Antibody Fv designs against a TfoX/Sxy family protein

The target is a TfoX/Sxy family protein from Ignavibacteriota, possibly a single domain of it: MSPVRTAIENDISEIDDRMKNLGPVSLGWLREIGVVEIEALRRIGAVPVFLEVKKRHPKASLNLLWALEGAVQDIHWMEVTSERKQELKELL

Starting Fv, with heavy (HC) and light (LC) chains each numbered sequentially: VH: EVQLQQSGAELVKPGASVKLSCTASGFTISKYFIHWVKQRPEQGLEWIGGILQKFNVLRYDPKFQGKATITADTSSNSAYLQVSSLTSEDTAVYYCARDSIRSDIILYWGQGTSVTVSS VL: DIQMTQTTSSLSASLGDRVTISCRASQDIRKRLNWYQQKPDGTVKLLIYYASKLLSGVPSRFSGSGSGTDYSLTISNLEQEDVATYFCQQYLGQVMTFGGGTKLEIK

Backbone model:
Amino acid sequence: MSPVRTAIENDISEIDDRMKNLGPVSLGWLREIGVVEIEALRRIGAVPVFLEVKKRHPKASLNLLWALEGAVQDIHWMEVTSERKQELKELL
Amino acid sequence: EVQLQQSGAELVKPGASVKLSCTASGFTISKYFIHWVKQRPEQGLEWIGGILQKFNVLRYDPKFQGKATITADTSSNSAYLQVSSLTSEDTAVYYCARDSIRSDIILYWGQGTSVTVSS
Amino acid sequence: DIQMTQTTSSLSASLGDRVTISCRASQDIRKRLNWYQQKPDGTVKLLIYYASKLLSGVPSRFSGSGSGTDYSLTISNLEQEDVATYFCQQYLGQVMTFGGGTKLEIK
């Protein structure tokens, strides 16, 4: 890959783009499937990311799904509504 | 080098369907978002939708739900756009473009495919 | 959907001029905005991403700025090769939208 990719990666790292709700284990799982930034998570969506993680890590629980959705919405995972949780489960 | 090669111009009749192709070279198409964009003559760009096979993601602008069908085929390293029930409003140049799910948000555009709907 | 508005649809300027093209979003898009150049032959290229970041290989006379709902593309020292239509595009939501475009001509 060219220096262009490295420069773009550095520029993106300077924005406040942290993935809310995710700890080291979950972030590691996301890196394994190539989801290293919030922009990628938002474009893909919480359910497709969760399902891809689940393939590799069957022990991943629905708590990860709530955490991912909270990150997408830029809210704490406890603030994901019961209605939204039901919608997400129906997409599984 | 990353390239997207689109199929040739189409002349089609109202009410028919057309299927356009977009073949990737320099990357594996299933690992990246492939977007389809419509541009009517002398008009702006409209996002139709996109596909990311790796994550089983398929999205459309609501305006194109039921009108456009986006698929991809890993064996041919190609994405496809089918536009159905053609009318004069579907006369346009259709572009495919690549995005990335990583930090490099660089879009590569195909050359466009002209579709003309005439009676 | 997030609507993108470019109120100026066409623009005529002289070689060497400085021009500014405006783009407004219907809601805060947190700088998730790209600028594209479409040449008269139909070729489309990305110029600017994340509102202000210049893609490698794009001449430094291009610059982007803005935040919230208001964004702009500036071309300084205008050259003949800059004859094109310029589009902004938001990528905050999962449905991407483009501005209507601003056609730039050299007189």

All structures and binding changes described here are computed predictions, not laboratory measurements.

The first mutant combines HC R102S and LC Y49T, and its predicted effect is positive relative to the starting design. In CDR-H3, HC R102 only grazes target E9, and the smaller serine grazes target E9, E37 and A40. The framework residue LC Y49 lies against target I8 and hydrogen-bonds to target D11, whereas threonine makes no lasting contact. LC R32 also stops packing against target E39. These contacts do not explain the gain. Both edits carry forward into the running best.

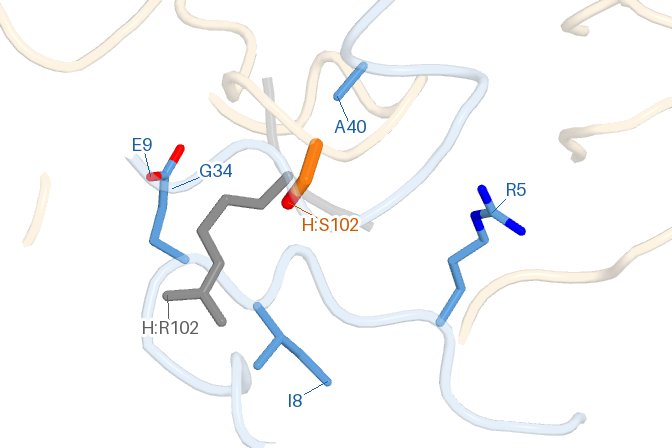
HC R102S near target E9 and A40, with the old side chain in gray, the new one in orange and target residues in blue. Throughout, dashed lines are the polar contacts of just the one model drawn; a bond that most other predictions lack is treated as absent in the text.

HC F55W with HC I101L comes out far behind the running best in the prediction. HC F55, in CDR-H2, sits in a largely hydrophobic patch formed by target I33, V35, I44, P48, V49 and E52. Tryptophan touches the same residues, but the binder shifts, and leucine at HC 101 contacts target A40 instead of I44. Hydrogen bonds are lost from HC K54 to the target I33 backbone and from the HC S100 and S103 backbones to target R43. The larger ring may fit only by displacing its neighbors, though either edit could be responsible.

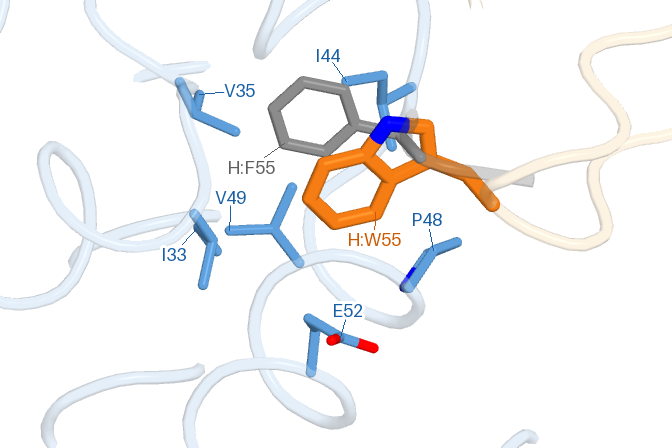
HC F55W with target I33, V35, I44, P48, V49 and E52.

Pairing HC F33Y with LC L55F leaves the prediction essentially unchanged, and neither edit is kept. HC F33, in CDR-H1, packs against target R43, while tyrosine only brushes it in a shifted pose. LC 55, in CDR-L2, has no stable target contact as either residue.

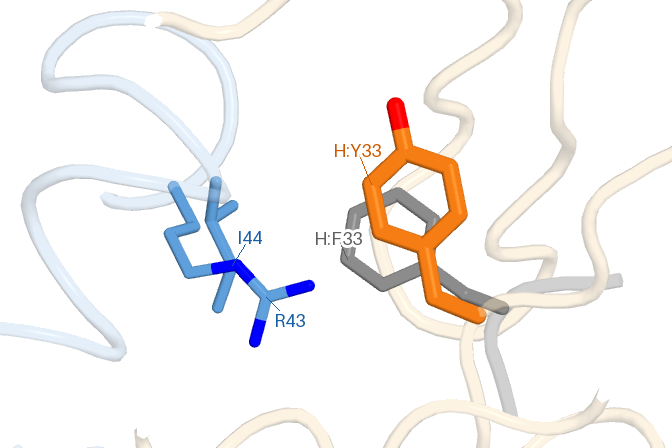
HC F33Y beside target R43 and I44.

For HC R59T with LC Q94T, the predicted effect is strongly negative. In the running best, HC R59 in CDR-H2 hydrogen-bonds to the backbone of target R43 and I44, and LC Q94 in CDR-L3 to that of target R42. The mutant cannot be placed reliably, so its contacts are unknown. Threonine is plausibly too short to reach this backbone from either position.

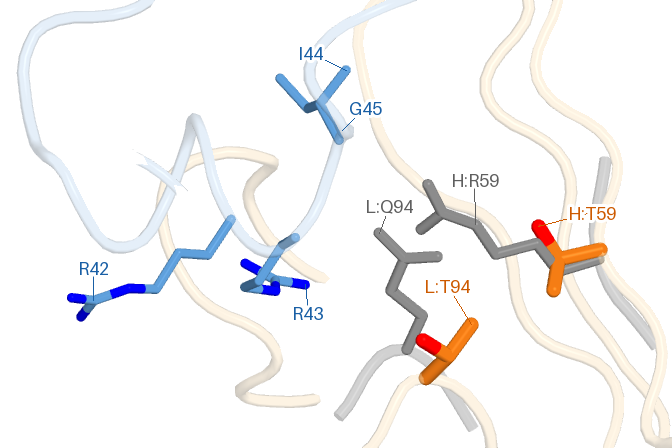
HC R59T and LC Q94T laid onto the earlier design's pose, near target R42, R43, I44 and G45.

The mutant carrying HC L52F and HC S102G falls far behind in the prediction. Phenylalanine at HC 52, in CDR-H2, rests on target I44 as leucine does, and glycine makes only glancing contacts, like the serine before it. However, the pose moves, and CDR-H3 loses its backbone bonds to target R43 and the packing of HC I101 on target I44. Crowding by the ring or a looser loop could account for this.

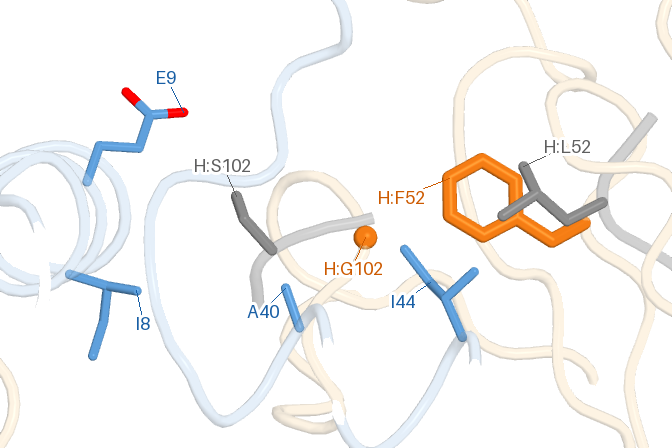
HC L52F and HC S102G with target I8, E9, A40 and I44.

HC F33S with LC L55F has a large negative predicted effect. Serine gives up the contact with target R43, and LC 55 again stays clear of the target. As the binder shifts, HC K54 trades its bond to target I33 for a salt bridge with target E52, close to the like-charged target R56. Since the same LC edit is tolerated alongside HC F33Y, the serine is the likely cause, suggesting that HC 33 needs a ring to lie against the arginine.

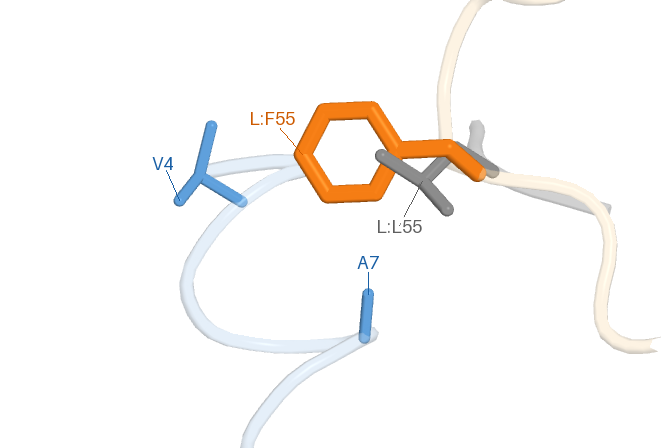
LC L55F near target V4 and A7, with the old binder laid onto the new pose.

Combining HC D99T and HC I101D in CDR-H3 puts the mutant far behind in the prediction. Threonine cannot keep the salt bridge from HC D99 to target R43. HC 101 leaves hydrophobic target I44 for target E9, gaining a backbone hydrogen bond but placing two negative charges together. The loop's backbone bonds to target R43 also disappear. Both changes look chemically unfavorable, and their shares cannot be separated.

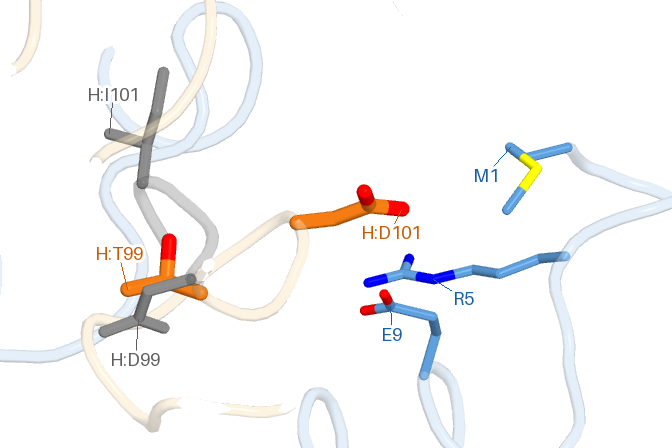
HC D99T and HC I101D with target M1, R5 and E9, the old binder laid onto the new pose.

With HC S102K and LC Q94M, the predicted effect is negative. Lysine packs against target S13 and E37 more firmly than serine does, but forms no salt bridge. Methionine merely skims target R42 and lacks the amide with which LC Q94 bonds to that backbone. The lost bond may outweigh the added packing.

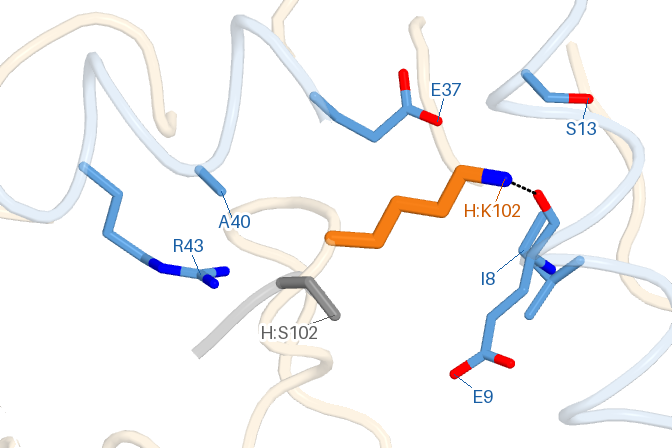
HC S102K with target E9, S13, E37, A40 and R43.

HC D99Q together with LC L54T comes out behind in the prediction. Neutral glutamine only brushes target R43, so the salt bridge is gone, while LC 54 in CDR-L2 is off the interface before and after. In the shifted pose, target R43 bonds to the backbone of LC Y91, G93 and Q94 instead of HC S100 and S103. These new partners apparently do not make up for the missing charge.

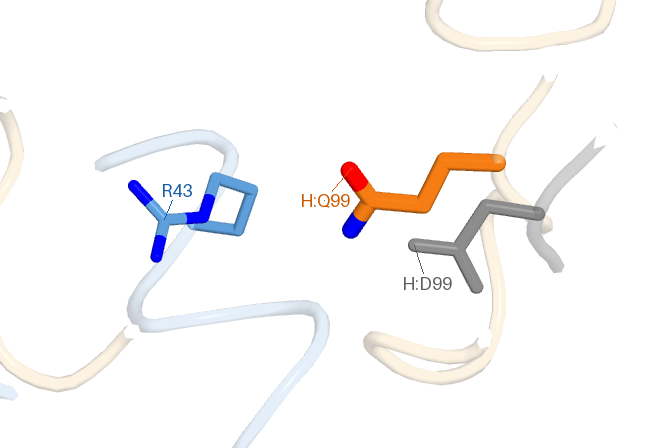
HC D99Q beside target R43.

The predicted effect of HC F55M with LC L55V is strongly negative. Methionine retains target I33, I44 and E52 but loses V35, P48 and V49, and LC V55 just reaches target V4. The binder moves, breaking the HC K54 bond to target I33 and the HC D99 salt bridge. A flexible side chain seems to cover this patch less well than a flat ring.

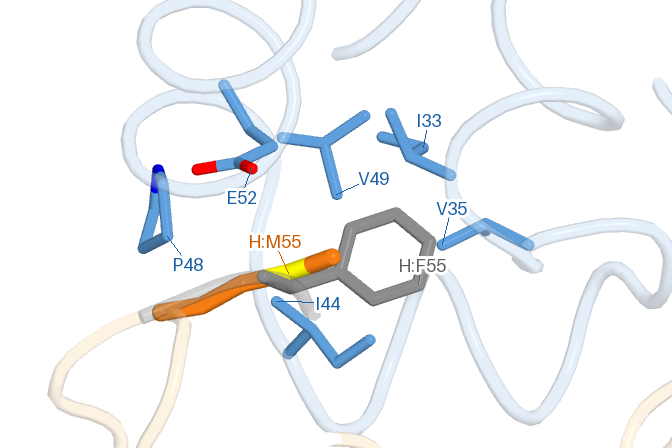
HC F55M with target I33, V35, I44, P48, V49 and E52.

HC F55I plus HC D104T also lands far behind in the prediction. The shorter, branched isoleucine keeps only target I44 and E52 from the patch. In CDR-H3, HC 104 goes from grazing target R43 to packing against and hydrogen-bonding with target E37. That gain comes with a shifted pose and the loss of the same HC K54 and D99 interactions, consistent with an underfilled patch.

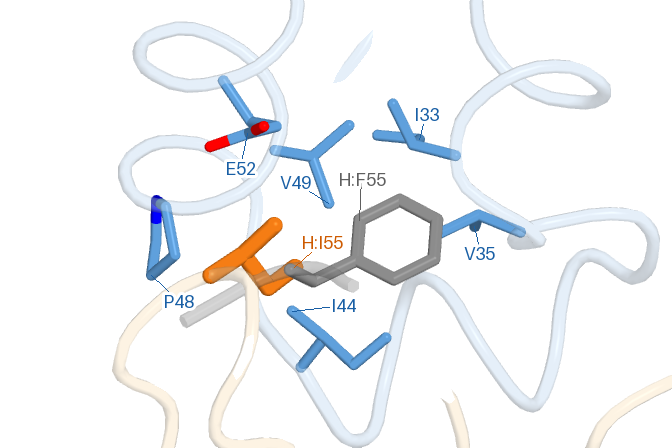
HC F55I with target I33, V35, I44, P48, V49 and E52.

When HC K54R accompanies HC F55M, the predicted effect is again large and negative. Arginine replaces the lysine's bond to the target I33 backbone with a salt bridge to target E52, but lies near positive target R56. Methionine once more misses target V35, P48 and V49, and the binder shifts. Both HC F55M mutants fare poorly, which points toward the methionine.

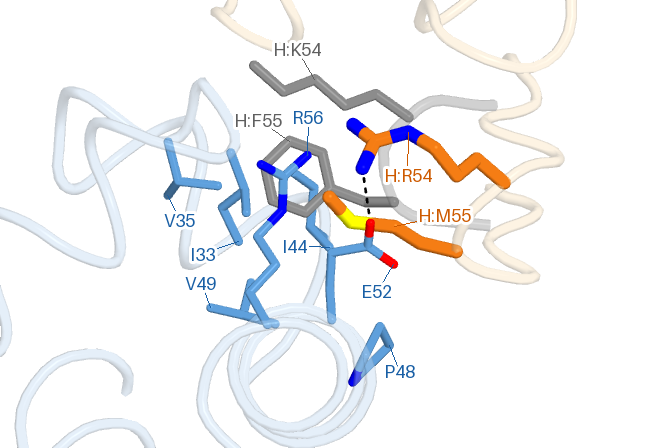
HC K54R and HC F55M with target I33, V35, P48, V49, E52 and R56.

A mutant with HC F55P and LC R32Q trails far behind in the prediction. No dependable pose emerges, so only the old contacts offer clues. Proline removes the ring from the patch and may distort CDR-H2, while glutamine in CDR-L1 cannot keep the salt bridge from LC R32 to target E39.

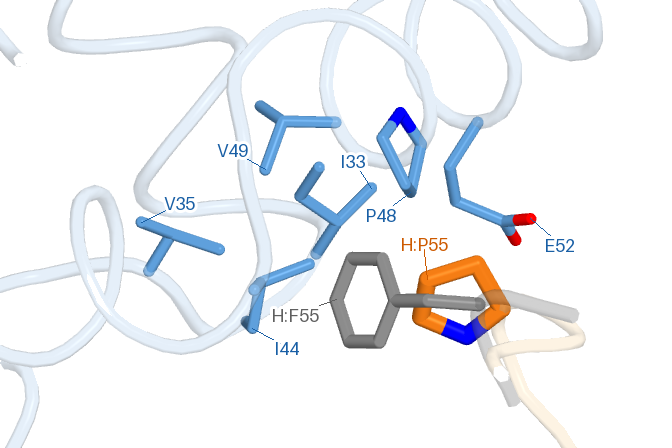
HC F55P laid onto the earlier design's pose, with target I33, V35, I44, P48, V49 and E52.

HC K31T with LC Y91L comes out ahead in the prediction. HC 31, in CDR-H1, has no lasting target contact either way. LC Y91, in CDR-L3, has none either, but leucine packs against target R43. The pose adjusts: the HC S102 backbone takes over bonding to target R43 from HC S100 and S103, the HC S103 backbone bonds to target E37, and LC R32 packs against target E39 again. Leucine may suit the aliphatic stem of the arginine, although no mutant tests it alone. Both edits join the running best.

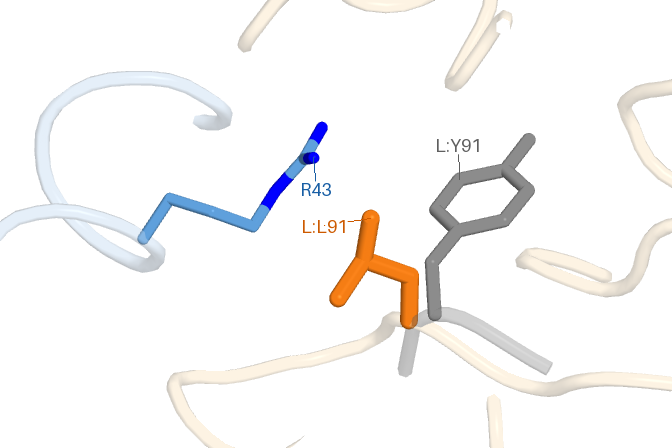
LC Y91L beside target R43.

HC F33H with LC R30F has a strongly negative predicted effect against this updated running best. HC F33 now packs on target R43 and I44, whereas the smaller, more polar histidine only grazes R43. In CDR-L1, LC F30 removes a positive charge near target R42 but makes no stable contact. The HC S103 bond to target E37 and the LC R32 packing on target E39 are lost. Weaker packing at HC 33 would fit the serine result, but the LC edit may contribute.

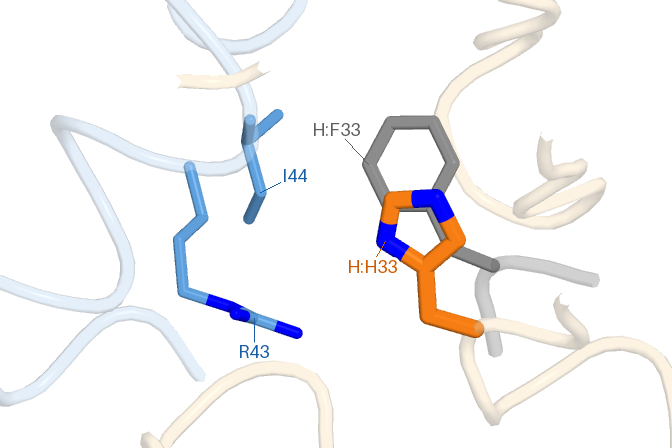
HC F33H beside target R43 and I44.

The best design overall carries HC K31T, HC R102S, LC Y49T and LC Y91L. It comes out far ahead of the start in the prediction, with a confidently modelled interface.

Final sequence: VH: EVQLQQSGAELVKPGASVKLSCTASGFTISTYFIHWVKQRPEQGLEWIGGILQKFNVLRYDPKFQGKATITADTSSNSAYLQVSSLTSEDTAVYYCARDSISSDIILYWGQGTSVTVSS VL: DIQMTQTTSSLSASLGDRVTISCRASQDIRKRLNWYQQKPDGTVKLLITYASKLLSGVPSRFSGSGSGTDYSLTISNLEQEDVATYFCQQLLGQVMTFGGGTKLEIK

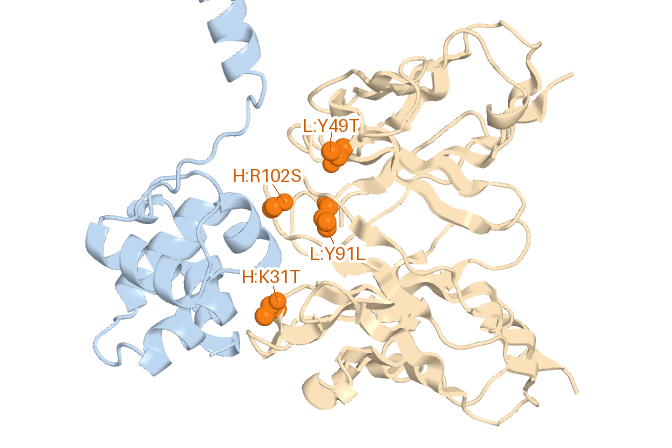
The final complex, with the target in pale blue, the binder in pale orange and side chains that differ from the start as orange spheres.

The predictions favor a binder that surrounds target R43 and fills the hydrophobic patch beside target I44. Around target R43, that means a negative charge at HC 99, phenylalanine at HC 33 (tyrosine appears tolerated), leucine at LC 91 and backbone hydrogen bonding from CDR-H3. In the patch, it means phenylalanine at HC 55, supported by aliphatic HC L52 and V57. Long polar side chains at HC K54, HC R59 and LC Q94 suit the target's exposed backbone, positive LC R32 pairs with target E39, and serine is the favored residue among those tried at HC 102.

With the caveat that edits come in pairs, the predictions argue against replacing HC F55, neutralizing HC D99, putting serine or histidine at HC 33, enlarging HC 52, making HC 101 acidic, or shortening the side chains that reach the target backbone.